# Pairing a minibinder with the edge of a ubiquitin-like fold

A phenylalanine sits midway along an exposed β-strand of our target, a ubiquitin-like domain-containing protein from Emiliania huxleyi. Around it lie small hydrophobic side chains, several lysines and an arginine. What should a binder offer such a surface?

The target sequence: MADEAKPEVNKINVRVKNQGGEEIHFALKSTTKLSKMMQAYADRQGQPVDSFRFVFDGERLNPDHTVDDAGLEDQDSIDAFQEQVGGHADKERAAPSFGK

The starting minibinder, 94 residues long: SEEEYEFSEEDERELEELIDKLLAEYEKKGGIEFANKLFARLQAEAAKKNERLREAKNHPPYELVFDEDDPPTAEELRDAFLNYLKRVKAFLAQ

Every structure and effect described here comes from computational prediction, not measurement.

Binder residues P61, E63 and V65 pair with the target strand through backbone hydrogen bonds to H25 and A27, which flank that phenylalanine, F26. The binder's next loop meets target K29 and K36, and its fourth helix lies across target K11, N13 and H25. Each variant is built on, and compared with, the current lead, which at first is the starting design.

## The paired strand and its polar surroundings

Binder D79 forms a salt bridge with target K11, while L64 and E68 only graze target A27 and K36. How is binding affected by L64V/E68Q/D79A?

Very negatively, in the prediction, and no reliable complex emerges. Removing two acids near target lysines may be costly, but the three mutations cannot be judged separately.

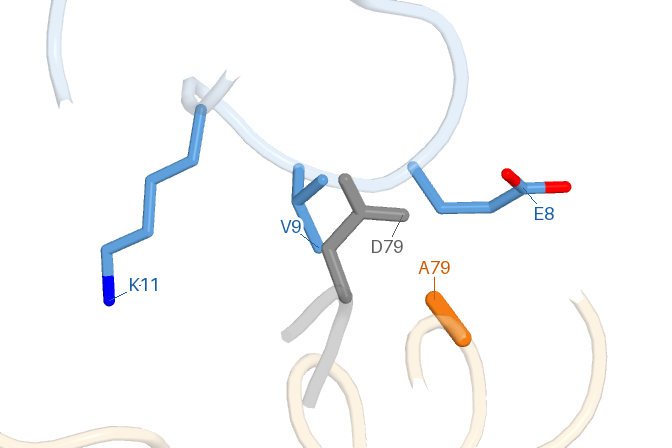
D79A beside target E8, V9 and K11, with the old side chain gray, the new one orange and target residues blue. The close-ups each come from a single predicted structure, whose polar contacts are dashed; some don't hold up in repeat predictions, and the text doesn't count them.

Binder R87 rests against target H25, and L64 brushes target A27. What's the verdict on L64W/R87T?

Unfavourable, with far weaker predicted binding and no dependable placement. Tryptophan may be too bulky for the strand, or threonine may cover the histidine poorly.

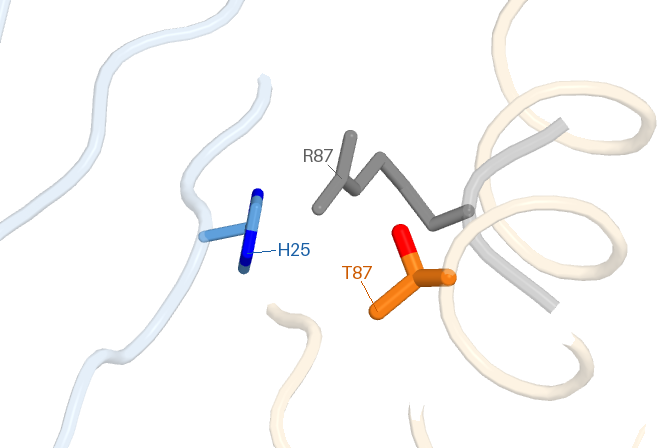
R87T next to target H25.

Binder E63 lies on target F26 and forms a salt bridge with target R44. Is the binder improved by E63R/R87H, which also alters the residue against target H25?

It appears not; modelled binding collapses, leaving no trustworthy arrangement. An arginine facing R44 plausibly brings repulsion, though the new histidine could contribute.

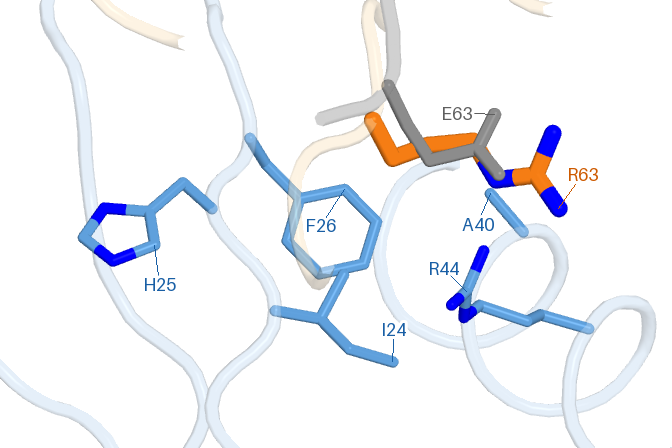
E63R among target I24, H25, F26, A40 and R44.

Binder D70 pairs its charge with target K29, and N83 sits against target N13. What does D70Y/N83Y do to binding?

It is predicted to weaken it greatly, and the docking becomes uncertain. Two large rings replace compact polar groups, so lost attraction and crowding are both candidate causes.

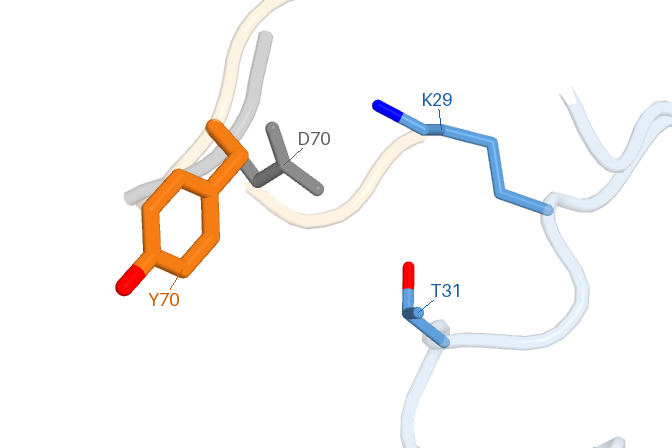
D70Y overlaid on the earlier design's pose, with target K29 and T31.

Binder P61 touches target I24, while E76 touches target V9 and makes a salt bridge to K29. How should we judge P61K/E76R?

Unfavourably: computed binding is far weaker, with no convincing complex. Both mutations add positive charge, which this basic site probably resists.

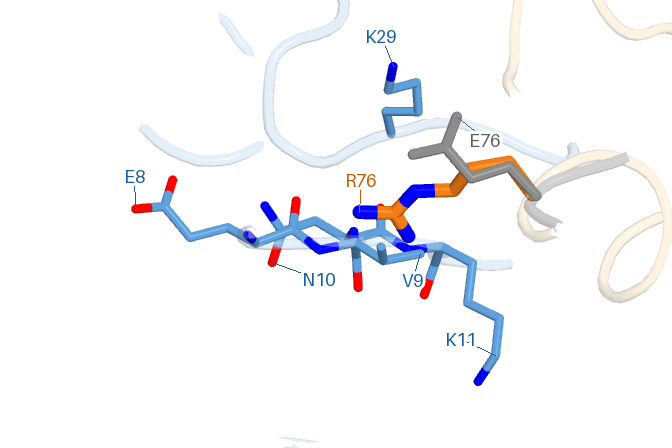
E76R overlaid on the earlier design's pose, with target E8, V9, N10, K11 and K29.

## The loop and helix around target K29

Binder F66 leans on target K29, as R87 does on target H25. Does F66Y/R87V make a better binder?

It appears so; predicted binding improves, and this variant becomes the current lead. Both new residues keep the same partners, so the contacts do not explain the gain. Tyrosine may suit a partly exposed spot beside a lysine, or shedding a positive charge may help.

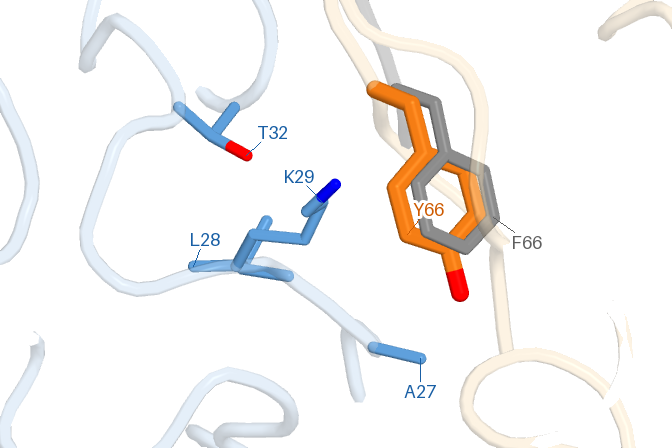
F66Y with target A27, L28, K29 and T32.

In this lead, binder E76 touches target N10 and retains its salt bridge to K29, while A80 just reaches target A27. How does binding respond to E76R/A80P?

Very badly, by the prediction, which cannot place the binder with confidence. The charge reversal may repel K29, and proline within a helix tends to disrupt its backbone hydrogen bonding.

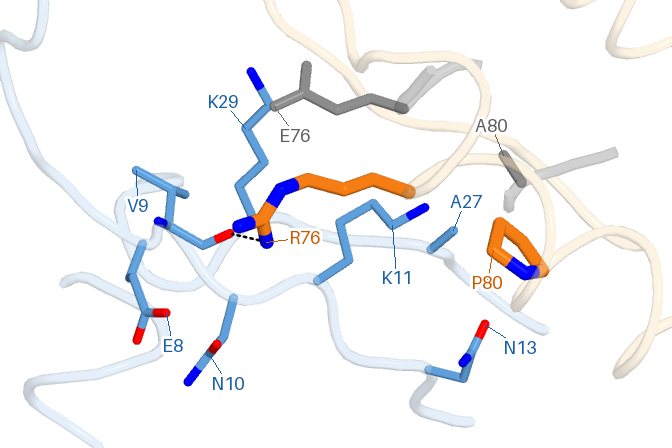
E76R and A80P with target E8, V9, N10, K11, N13, A27 and K29.

Take the same binder E76, together with E68 at the fringe of target K36. What's the verdict on E68Y/E76L?

Unfavourable, with much weaker binding expected. L76 lies against target K11 and K29 but cannot form a salt bridge, and Y68 finds no lasting partner. Binder D67 gains a salt bridge to target K36, and E63 settles against target R44, yet these apparently cannot make up for the two lost acids.

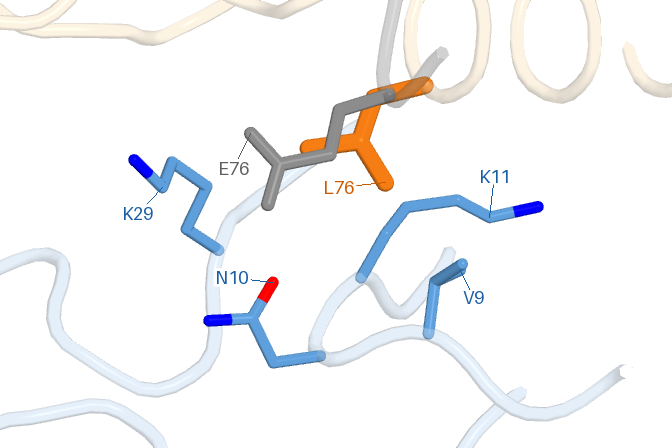
E76L beside target V9, N10, K11 and K29.

## The side chains around target F26

Binder V65 nestles among target F26, L28 and K36, whereas H59 has no regular contact. Is the binder improved by H59N/V65Y?

It appears not; predicted binding falls steeply, and no credible pose remains. Tyrosine probably overfills the valine's space and strains the strand pairing, although H59N is not ruled out.

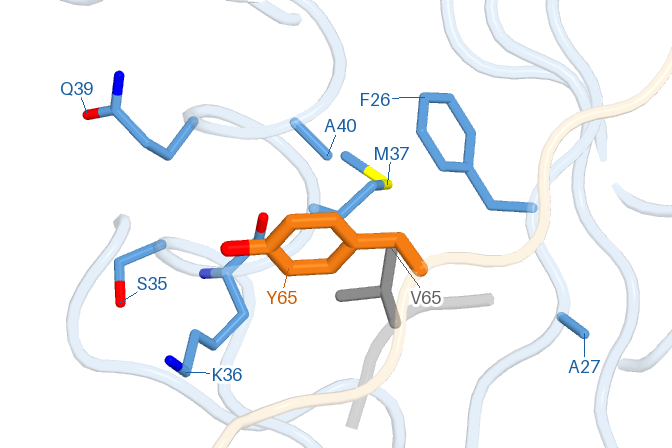
V65Y overlaid on the earlier design's pose, with target F26, A27, S35, K36, M37, Q39 and A40.

Binder E63 and V65 both cover target F26, with E63 also bridging to target R44, and E68 skims target K36. How is binding affected by E63S/V65I/E68D?

Negatively, in the model. The backbone pairing survives, but S63 offers R44 a hydrogen bond in place of the salt bridge, I65 loses target L28, and D68 makes no consistent contact. A poorer fit around F26 may outweigh two additions: a backbone hydrogen bond from binder Y62 to R44, and a salt bridge from binder D79 to target K11.

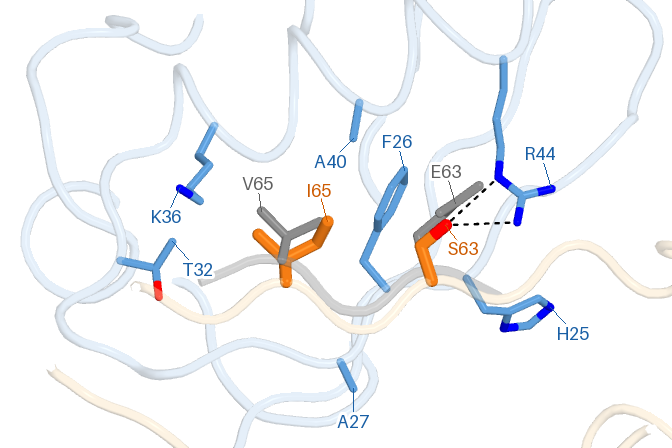
V65I and E63S with target H25, F26, A27, T32, K36, A40 and R44.

Stay with binder E63, against target F26 and R44, and add E6, which has no steady partner. What should we make of E6V/E63I?

Neutral. Predicted binding is about unchanged, and the current lead stays. V6 remains unengaged, while I63 contacts target I24, F26 and R44. The backbones of binder H59 and P60 now hydrogen-bond to R44, and P61 leaves I24. Hydrophobic packing seems able to stand in for the salt bridge.

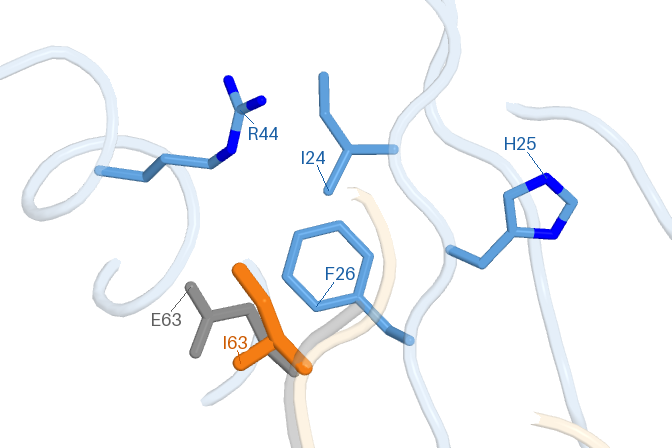
E63I with target I24, H25, F26 and R44.

In the current lead, binder P61 touches target I24 and R44, Y62 hydrogen-bonds to target N13 and covers H25 and A27, and E63 still bridges to R44. Does P61V/Y62M/E63I improve the binder?

It appears so; computed binding strengthens, and all three mutations are carried forward. V61 meets target R44, M62 meets H25, and I63 spans I24 and F26. Binder E76 switches its salt bridge from target K29 to K11, while D70 and D79 lose their packing against those lysines. Since E63I brings no gain alongside E6V, its new neighbours probably matter, perhaps because valine suits a strand better than proline.

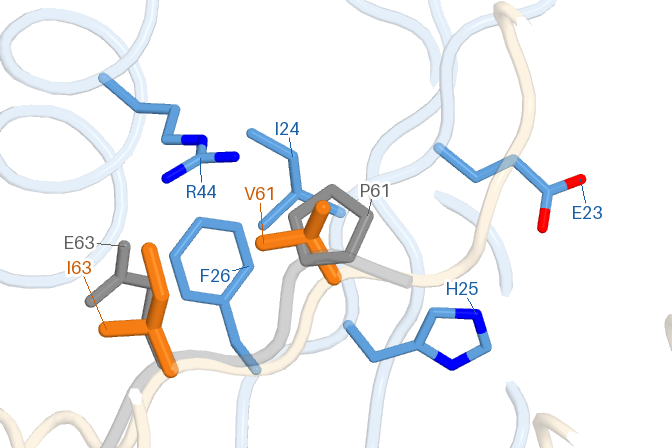
E63I and P61V with target E23, I24, H25, F26 and R44.

## The two ends of the paired strand

Binder P60 and V87 now make only glancing contact with target H25. How does P60V/V87D affect binding?

Very negatively, according to the prediction. V60 has no stable contact and D87 still grazes H25, while binder V65 and D70 gain hydrogen bonds involving backbone with target T32 and K29. These contacts leave the loss unexplained; a looser loop or a poorly accommodated charge might be responsible.

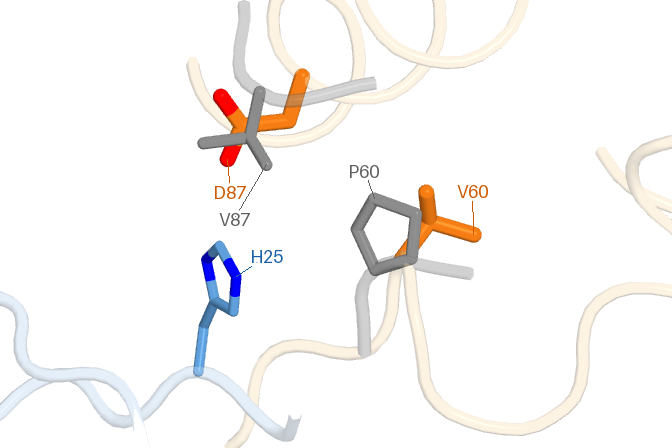
V87D and P60V with target H25.

Binder H59 lightly brushes target E23, and E9, in the first helix, has no steady target partner. What's the verdict on E9G/H59P?

Favourable: predicted binding improves, and this becomes the current lead. Neither new residue adds a contact, but binder N58 now lies against target G21 and E22, and V61 reaches target I24. Proline may hold the loop in a helpful shape, though a contribution from E9G cannot be excluded.

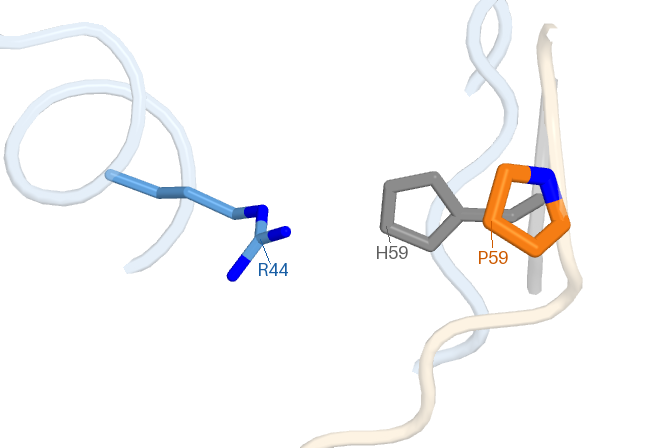
H59P shown with target R44.

Binder N58 also hydrogen-bonds to the backbone of target G21 and E22, while I63 covers target I24 and F26. Is the binder improved by N58L/I63T?

It appears not; modelled binding worsens sharply. L58 touches the same residues without the hydrogen bonds. T63 keeps F26 and the strand pairing, but both it and binder V61 lose I24. Either the polar or the hydrophobic loss could account for the drop.

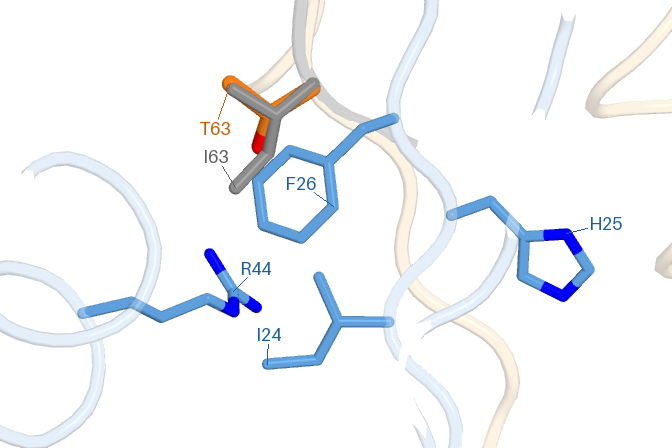
I63T with target I24, H25, F26 and R44.

Binder V65 sits among target F26, L28, K36 and M37, D67 rests on target K36, and V88 has no regular contact. How is binding affected by V65A/D67E/V88A?

Negatively, as computed. A65 keeps its backbone pairing and touches L28 and M37, but loses F26 and K36. E67 trades K36 for a hydrogen bond to the backbone of target K33, and A88 stays unengaged. Alanine probably underfills the hollow, though its effect is not isolated.

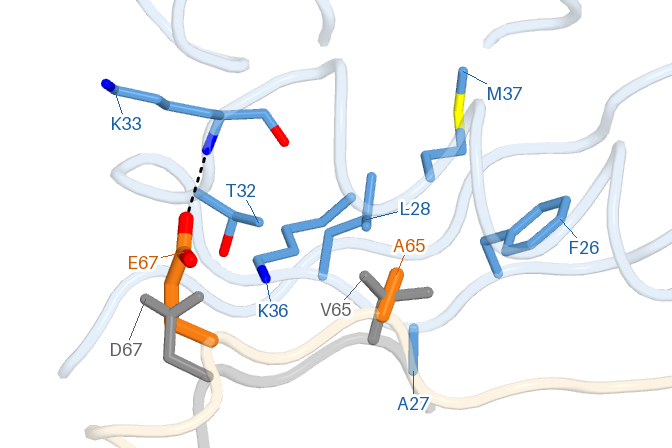
V65A and D67E with target F26, A27, L28, T32, K33, K36 and M37.

## The whole interface

The best design carries E9G/H59P/P61V/Y62M/E63I/F66Y/R87V. It is predicted to bind far better than the start, with a confidently modelled interface.

Its sequence: SEEEYEFSGEDERELEELIDKLLAEYEKKGGIEFANKLFARLQAEAAKKNERLREAKNPPVMILVYDEDDPPTAEELRDAFLNYLKVVKAFLAQ

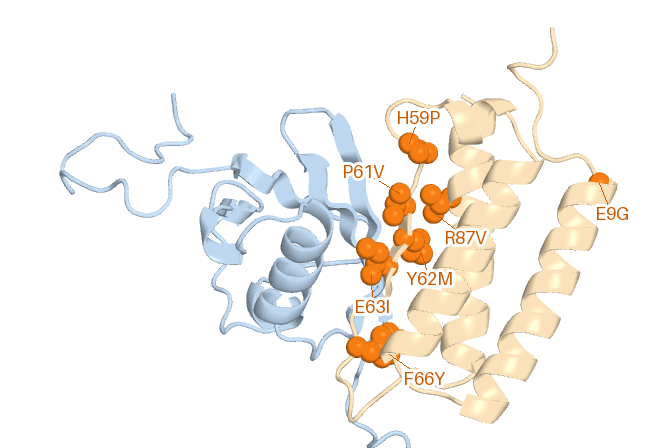
The final complex, with the target pale blue, the binder pale orange and side chains that differ from the start as orange spheres.

So what does this target want? The predictions favour a binder strand whose positions 61, 63 and 65 pair with the backbone of target H25 and A27. Medium-sized, β-branched hydrophobic side chains suit these positions: valine at 61 against target I24 and R44, isoleucine at 63 over I24 and F26, where glutamate also serves, and valine at 65 among F26, L28, K36 and M37.

Around that core, they favour binder N58 for hydrogen bonds to the target backbone, M62 and V87 against target H25, Y66 on target K29, and N83 bonding to target N13. Acids at binder positions 67, 70 and 76 complement target K36, K29 and K11.

Because the mutations come in groups, the cautions are inferences. The predictions argue against positive charge facing the target's basic residues, removal of the surrounding acids, a larger or smaller residue at binder position 65, a small polar one at 63, leucine at 58, aspartate at 87, and proline within the fourth helix.